# Nanobody design against a DUF1488 domain-containing protein

The target is a DUF1488 domain-containing protein from Nitrosomonadales.

Target sequence: MNHHRVKRNEFRLGDGAAVSIEYWTDPKTVCVAAFGTDGHQISLAVYQASVDSADAFNPQIQEALIDSLANALEYDLINHPEIHVRKR

Starting nanobody, numbered sequentially along the chain: EVQLVESGGGLVQPGGSLRLSCAASGVISGTNLMGWFRQAPGKGREFVATHFRIGYGVRTNYADSVKGRFTISRDNAGNSVYLQMNSLRAEDTAVYYCLFLQRPSRLYSEFEAYWGQGTQVTVSS

Folding the sequences together gives this model.
Amino acid sequence: MNHHRVKRNEFRLGDGAAVSIEYWTDPKTVCVAAFGTDGHQISLAVYQASVDSADAFNPQIQEALIDSLANALEYDLINHPEIHVRKR
Amino acid sequence: EVQLVESGGGLVQPGGSLRLSCAASGVISGTNLMGWFRQAPGKGREFVATHFRIGYGVRTNYADSVKGRFTISRDNAGNSVYLQMNSLRAEDTAVYYCLFLQRPSRLYSEFEAYWGQGTQVTVSS
């Protein structure tokens, strides 16, 4: 379903592509993906982690997960683009 | 499957020290985070400290309330994370939970999060 995405970070890849790392949450899941300036998803995958029901809507747990997933996605896009970024 | 065992909690006077340990069983490789959260009675879990391993790098983060007093560290094999807690205060009283977050391989986009069952820290005169 459509979710309100929040920008976490912006950078350029080695091929010059501008990238926005963006996240969204629902009660039990934190999701992170990469998007182009046109708003289309450029990462092949959505990085995600589930949270326990007791921790749903806990902003400090959500922040720890978002930070981890976003750093992992940025690292992978820079270092392993063939796995996670559809070219062109 | 990963299992986490926390230890090292106890009763201590203000100004004292404790060292918490969390041992992870299972596969520990690649991108992973280990860390500590705490929960005081009537409150939600609050962030304490994280040790995030990504590629060949390490990043640590601390809650402002514990900076300078708490130190997170990890053993050479990366199976255990430790929290050295110095200059303890009454507001540090909580159940401390270990968090482990990992991706089984870099081909996976779904990260697995595991929590320990907690260890009680009580700071009271």

Nothing here is measured in a lab: the structures are computed, and each effect is judged by a prediction model's score for the interface.

## The CDR loops and the target helix

The first mutant is G30R+F52T+R106P+S109G. Binder Gly30 has no steady contact, Phe52 lies against target Ser68 and Asn71, and Arg106 against Ile83. Binder Ser109 touches target Tyr47 and hydrogen-bonds to the Val46 and Gln48 backbones. Predicted binding is much stronger, and this becomes the parent sequence. Thr52 keeps only Ser68, which binder Leu33 now also meets. Pro106 grazes target His84, Gly109 keeps the Gln48 bond, and Arg30 finds no partner. These mostly thinner contacts do not explain the gain.

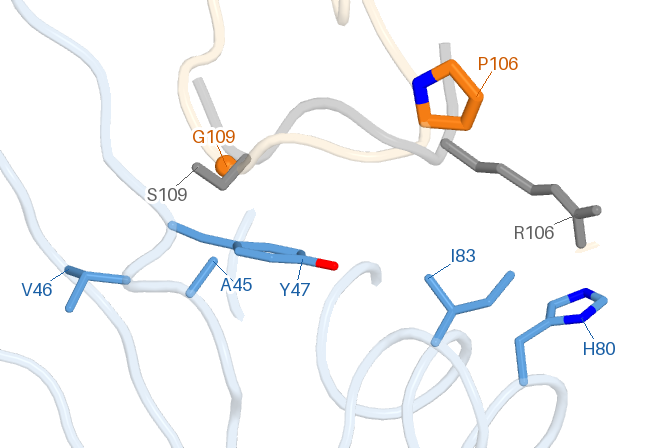
S109G and R106P near target Val46, Tyr47 and Ile83, with old side chains gray, new ones orange and target residues blue. The close-ups each come from a single predicted structure, whose polar contacts are dashed; the discussion ignores those that don't recur across predictions.

L33Q changes a CDR1 leucine resting on target Ala64 and Ser68. It is computed to be strongly unfavorable. Gln33 keeps Ser68 but leaves Ala64, and binder Phe37 loses target Gln60. A polar amide may be a poor substitute where leucine covers the alanine's methyl group.

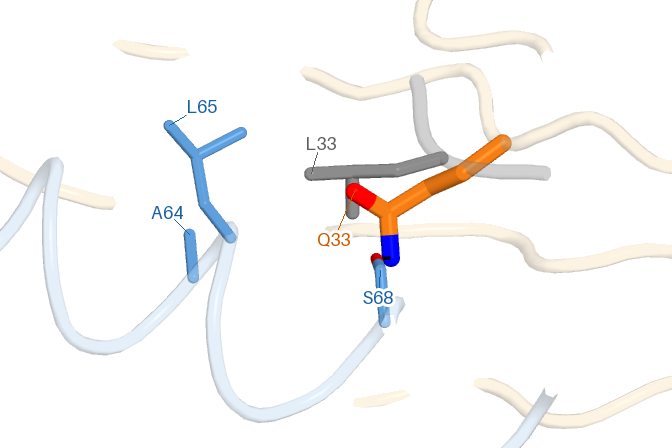
L33Q beside target Ala64, Leu65 and Ser68.

In CDR3, A113L enlarges an alanine that only brushes target Ser50. The mutation is predicted to stabilize the complex and joins the parent sequence. Leu113 reaches target Leu65, while binder Arg45 loses its packing on Ile61. The longer side chain probably helps by burying more hydrophobic surface.

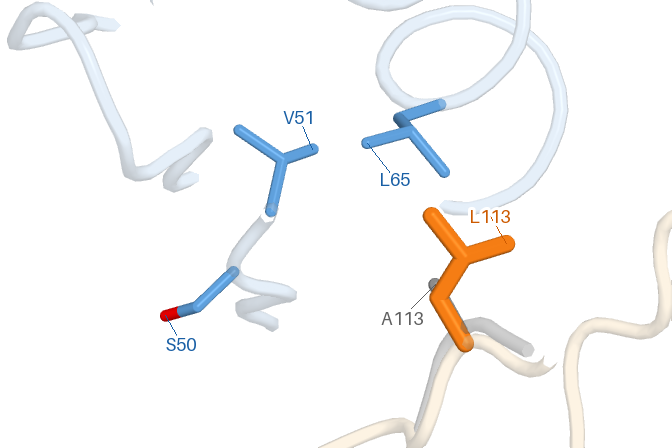
A113L with target Ser50, Val51 and Leu65.

I28G+L33Q+M34V returns to CDR1, where Ile28 and Met34 make no lasting target contact and Leu33 now touches only target Ser68. Predicted binding is essentially unchanged, and the mutant is not kept. Gln33 holds Ser68, binder Asn32 gains a hydrogen bond to it, and Arg45 regains target Ile61. Glutamine may cost less with no Ala64 contact to lose, or the other mutations may compensate.

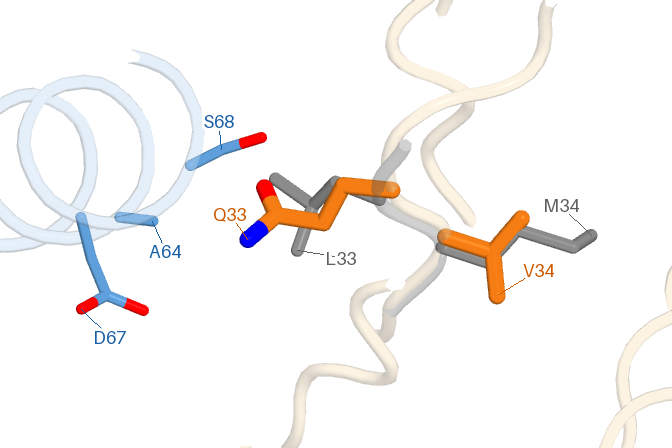
L33Q and M34V near target Ala64, Asp67 and Ser68.

## CDR3 between the target strand and Asp76

R103T+L107F+G109A alters three CDR3 residues. Arg103 packs against and hydrogen-bonds to target Tyr47 and forms a salt bridge with Asp76; Leu107 skims Ile83; Gly109 pairs with the Gln48 backbone. The mutant is far inferior by the score. Neither Thr103 nor Phe107 holds a target contact, although Ala109 adds Tyr47 and binder Arg30 takes up Asp76. Losing the long, charged side chain at 103 is a plausible cause, but it is not isolated.

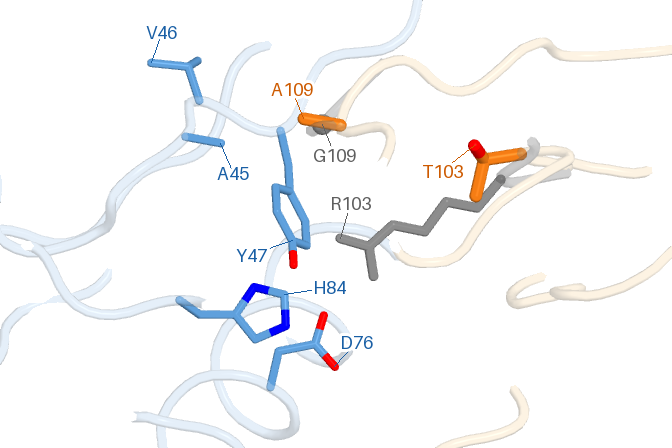
G109A and R103T with target Val46, Tyr47 and Asp76.

L101N+R103Q+G109I+E110L replaces the same arginine and glycine, along with binder Leu101, which lies on target Leu65, and Glu110, which lies on Gln48. Predicted binding is much weaker. Asn101 keeps Leu65 and hydrogen-bonds to Ser68, and Ile109 and Leu110 keep Gln48, but Gln103 hardly reaches Tyr47 and forms no salt bridge. Binder Leu113 also leaves Leu65, and Arg59 sits near the like charge of target Arg8. Poorer hydrophobic cover and less suitable charges may both contribute.

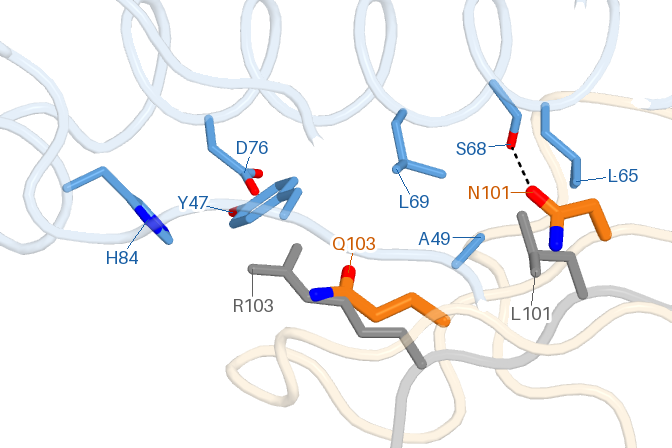
L101N and R103Q among target Tyr47, Leu65, Ser68 and Asp76.

## CDR2 near Tyr75

G55P replaces a binder glycine that just grazes target Tyr75. The computed effect is neutral, so the parent sequence stands. The proline ring settles against target Asn71, Glu74 and Tyr75, which shows that added contact need not improve a prediction.

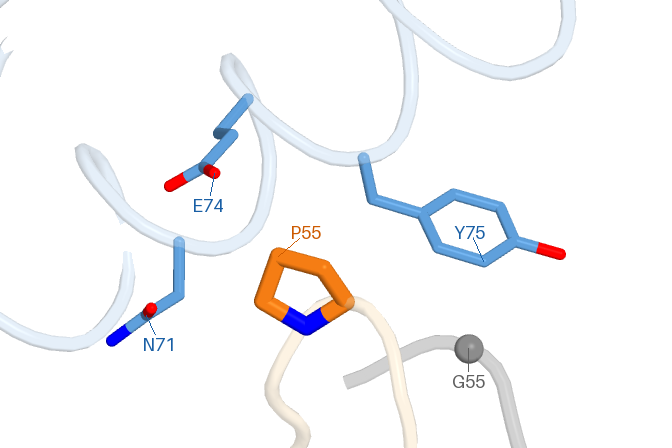
G55P beside target Asn71, Glu74 and Tyr75, with the old binder laid onto the new pose.

R53N removes a CDR2 arginine with no steady target partner. The mutant is level with the parent sequence by the score and is set aside. Asn53 also stays clear of the target, while binder Tyr56 comes to rest on Tyr75. Position 53 seems to contribute little directly.

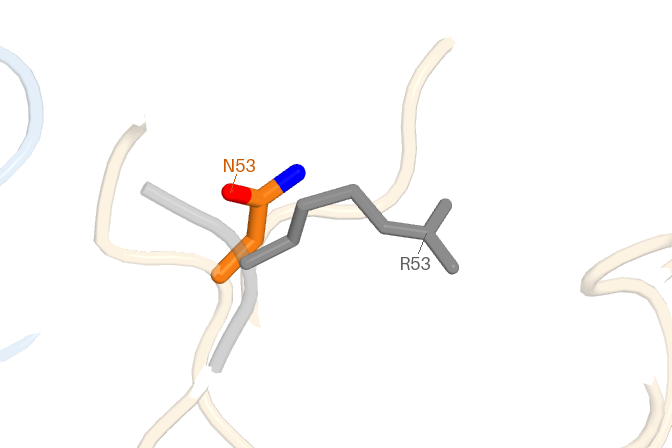
R53N, with no target residue close enough to be drawn.

## The strand edge and the helix face

G109Y+E110N+L113M changes binder Gly109 and Glu110, both at target Gln48, and Leu113 on Leu65. The combination is computed to be unfavorable. Yet Tyr109 adds target Ala45 and Tyr47, Asn110 hydrogen-bonds to Gln48, and Met113 spans Val51 and Leu65. These richer contacts leave the decline unexplained.

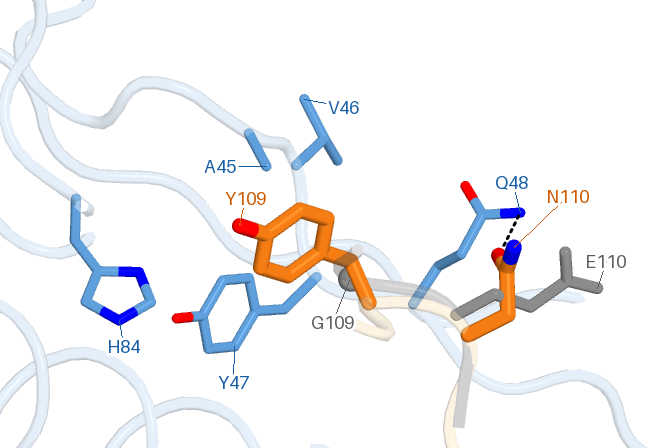
G109Y and E110N along target Ala45, Val46, Tyr47 and Gln48.

In I54T+G55H+F111V, binder Ile54 starts on target Asn71 and Tyr75, with Gly55 at the edge of Tyr75. Binder Phe111 sits among target Tyr47, Leu69 and Ala72 while pairing with the Gln48 backbone. The mutations are predicted to destabilize the complex. Thr54 keeps only Asn71, and His55 meets Tyr75 and Ile78 and hydrogen-bonds to Asn79. Val111 retains just the backbone bond, so an underfilled hydrophobic pocket is a likely contributor.

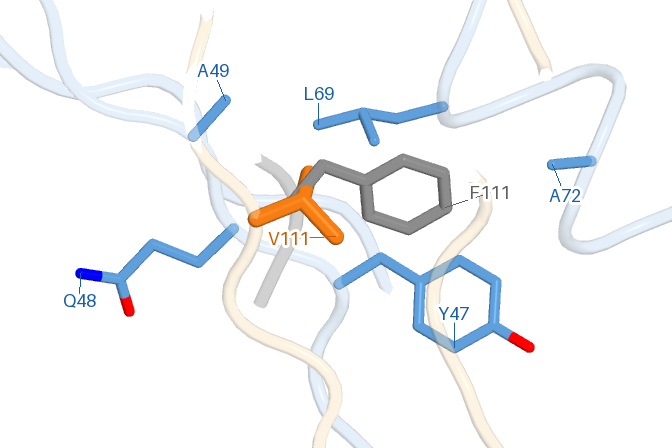
F111V facing target Tyr47, Leu69 and Ala72.

I54S+R103K+G109S revisits binder Ile54 on the helix, Arg103 at target Tyr47 and Asp76, and Gly109 at Gln48. Predicted binding holds steady, and the parent sequence is retained. Ser54 leaves the target, though binder Tyr56 picks up Tyr75, and Ser109 restores its starting contacts. Lys103 still lies on Tyr47 but has no salt bridge. A long, positive side chain may be enough here, unless the other changes mask a cost.

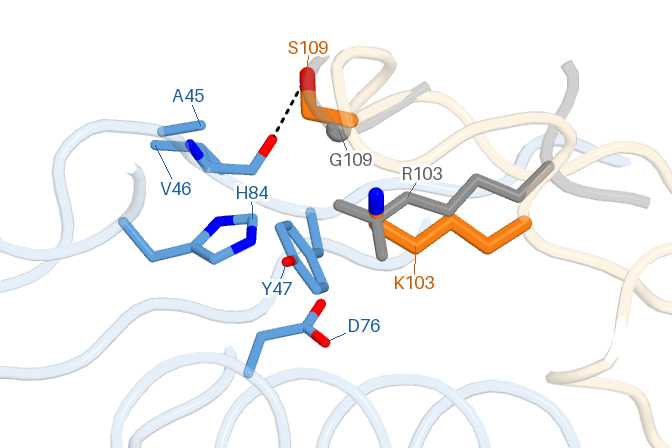
G109S and R103K near target Val46, Tyr47 and Asp76.

L33M+R103P+F111G replaces binder Leu33 on target Ser68, Arg103 at Tyr47 and Asp76, and Phe111 in its pocket. The mutant is inferior by the score. Met33 adds Ala64, Pro103 touches only Ala72, and Gly111 keeps only its backbone bond. Binder Arg30, Leu101 and Pro104 take up target Asp76, Leu69 and Tyr47, respectively, but apparently cannot make up for the missing arginine and aromatic ring.

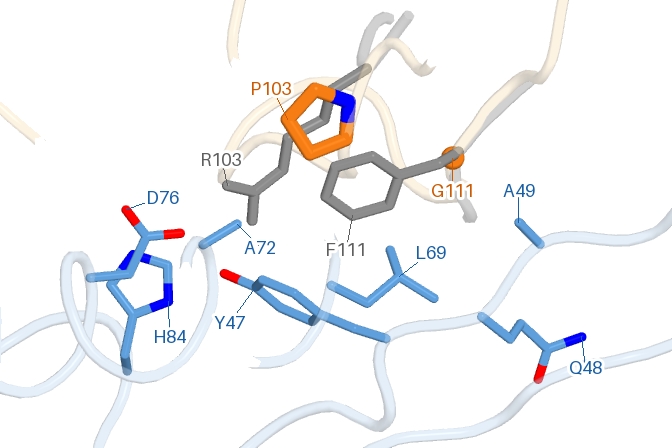
F111G and R103P with target Tyr47, Leu69, Ala72 and Asp76.

R30G+T52F+I54L+V58G restores two starting residues and changes two others. Binder Arg30 and Val58 have no steady contacts, Thr52 brushes target Ser68, and Ile54 lies on Asn71 and Tyr75. The computed effect is negligible, and nothing is carried forward. Phe52 covers Ser68, Asn71 and Ala72, Leu54 keeps the isoleucine's partners, and binder Leu33 and Leu113 lose theirs. Arg30 and Thr52 thus appear dispensable in this setting.

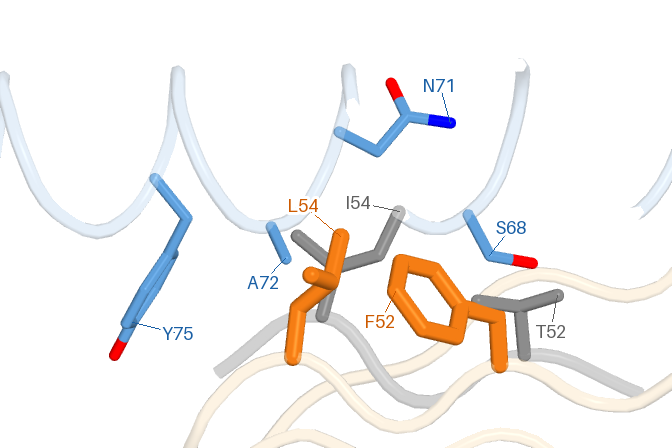
I54L and T52F against target Ser68, Asn71, Ala72 and Tyr75.

R59S+E110H+F111M involves binder Arg59, now in a salt bridge with target Asp67, along with Glu110 on Gln48 and Phe111 in the pocket. Predicted binding is far weaker. His110 and the Met111 backbone gain hydrogen bonds to target Ser50, but Met111 gives up the pocket contacts, Ser59 touches nothing steadily, and binder Arg103 loses its Tyr47 hydrogen bond. The lost packing and charge pair probably outweigh the new bonds.

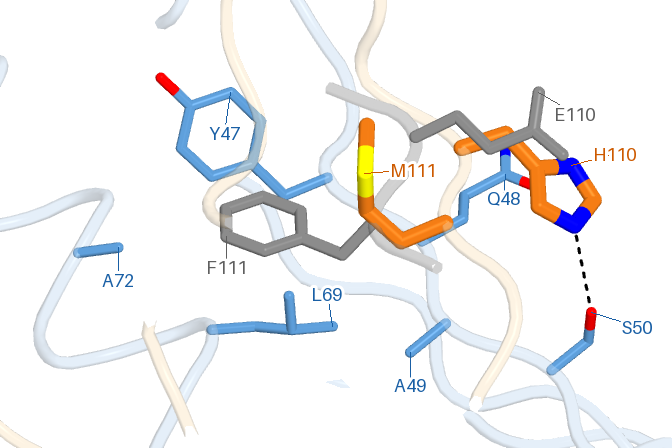
F111M and E110H near target Tyr47, Gln48, Ser50 and Leu69.

N32S+R59Y+R103M+L107Q removes the binder arginines paired with target Asp67 and Asp76. It also changes Asn32, lightly touching Ser68 and Ala72, and Leu107, lightly touching Ile83. The set is predicted to destabilize the complex markedly. Ser32 and Tyr59 have no steady partners, Gln107 skims Ala45, and Met103 packs on Tyr47 without a salt bridge. Since the lysine mutant fares better with the same Tyr47 packing, positive charge may matter, although the two arginine losses cannot be separated.

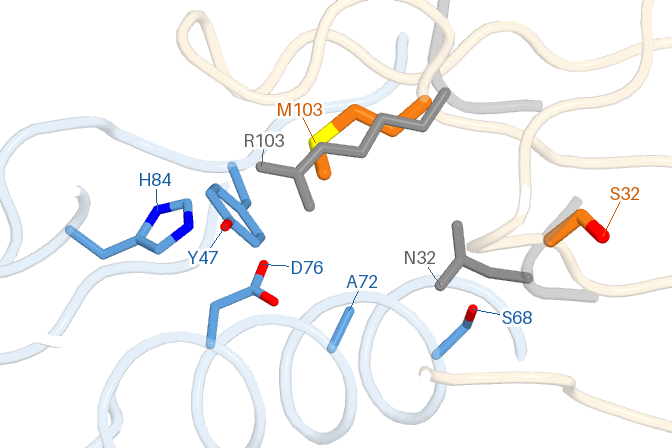
R103M and N32S with target Tyr47, Ser68, Ala72 and Asp76.

## The rim and the Tyr47 pocket

N32V+G55P+P106S changes three binder residues with only glancing contacts: Asn32 at target Ser68 and Ala72, Gly55 at Tyr75, and Pro106 at His84. It is computed to be favorable and becomes the parent sequence. Val32 grazes Ser68, Pro55 meets Asn71, Glu74 and Tyr75, and Ser106 has no steady contact. Binder Leu107 and Tyr108 now lie on target Leu44 and Ala45, while Arg103 loses its Tyr47 hydrogen bond and Gly109 its Gln48 bond. Removing Pro106 may let CDR3 resettle. G55P alone is neutral, so the gain appears to need at least one of its companions.

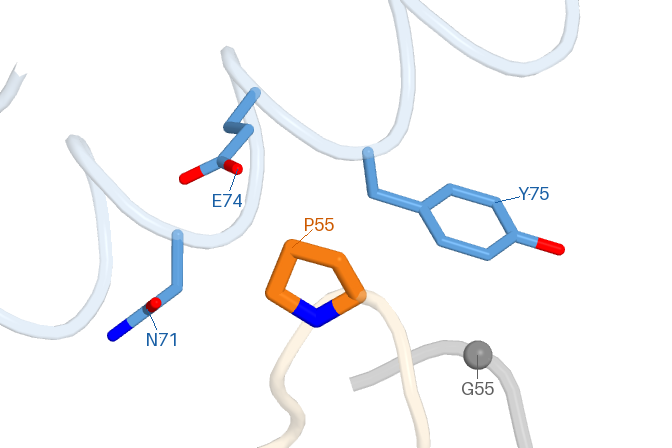
G55P against target Asn71, Glu74 and Tyr75, with the old binder laid onto the new pose.

L107N+Y108H+E110M replaces the binder pair on target Leu44 and Ala45, plus Glu110, which touches Gln48 and now hydrogen-bonds to Ser50. By the score it is comparable to the parent sequence, which stays. Asn107 and His108 make only light contacts, Met110 keeps Gln48 but not Ser50, and binder Gly109 regains its backbone bond. The Leu44 packing therefore looks replaceable, and it may not explain the preceding gain.

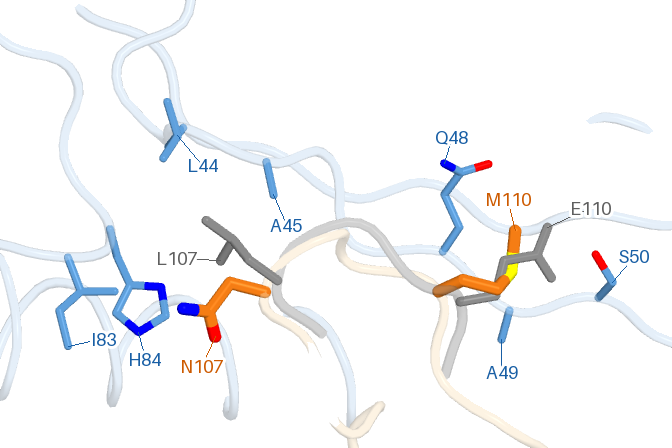
E110M and L107N near target Leu44, Ala45, Gln48 and Ser50.

F111I changes only the binder ring lying among target Tyr47, Leu69 and Ala72. Predicted binding is much weaker, and the mutation is dropped. Ile111 keeps the Gln48 backbone bond and touches Ala49 and Leu69, but misses Tyr47 and Ala72. Elsewhere, binder Thr52 leaves Ser68 and Tyr56 gains Ile78. Hydrophobicity alone seems insufficient: the broad, flat ring probably spans a gap that isoleucine, valine, methionine and glycine do not.

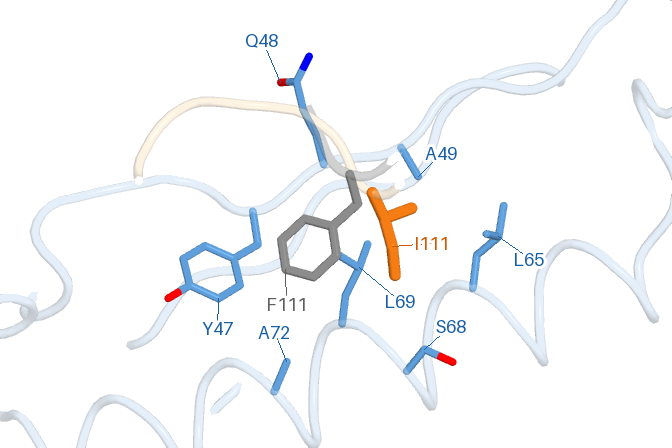
F111I among target Tyr47, Ala49, Leu69 and Ala72.

## What the predictions favor

The best design carries G30R+N32V+F52T+G55P+R106S+S109G+A113L. It is far superior to the start by the score, and its interface is predicted with confidence.

Its sequence is: EVQLVESGGGLVQPGGSLRLSCAASGVISRTVLMGWFRQAPGKGREFVATHTRIPYGVRTNYADSVKGRFTISRDNAGNSVYLQMNSLRAEDTAVYYCLFLQRPSSLYGEFELYWGQGTQVTVSS

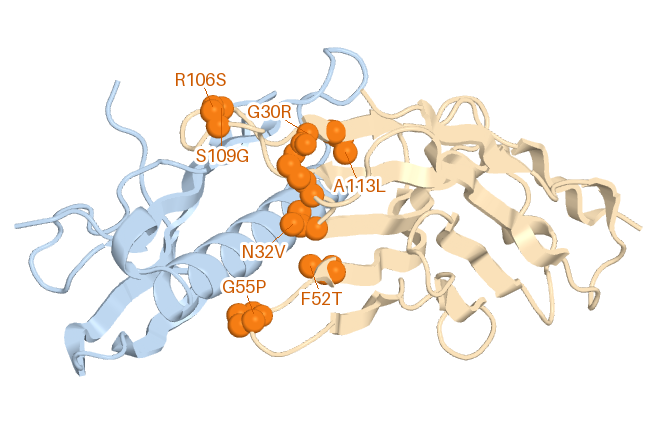
The final complex, with the target pale blue, the binder pale orange and side chains that differ from the start as orange spheres.

The predictions most clearly favor phenylalanine at binder position 111, filling the space among target Tyr47, Leu69 and Ala72 while its backbone pairs with Gln48. They also favor leucine over alanine at 113, where it joins binder Leu101 on target Leu65. Leucine is the safer choice at 33, near target Ala64 and Ser68, though the cost of glutamine depends on context.

Evidence from combined mutations favors a long, positive side chain at binder 103, near target Asp76, and arginine at 59, opposite Asp67. Binder framework residues Phe37, Phe47 and Trp115 cover target Gln60 and Ile61, and Arg45 pairs with Asp55. None of these four is mutated, so their importance is untested.

Binder positions 30, 52 to 55 and 107 to 110 tolerate some substitutions, and extra contacts there are no guarantee of stronger predicted binding. The changes to avoid are replacing the ring at 111 with a nonaromatic residue and removing the positive charges that face the target's Asp67 and Asp76.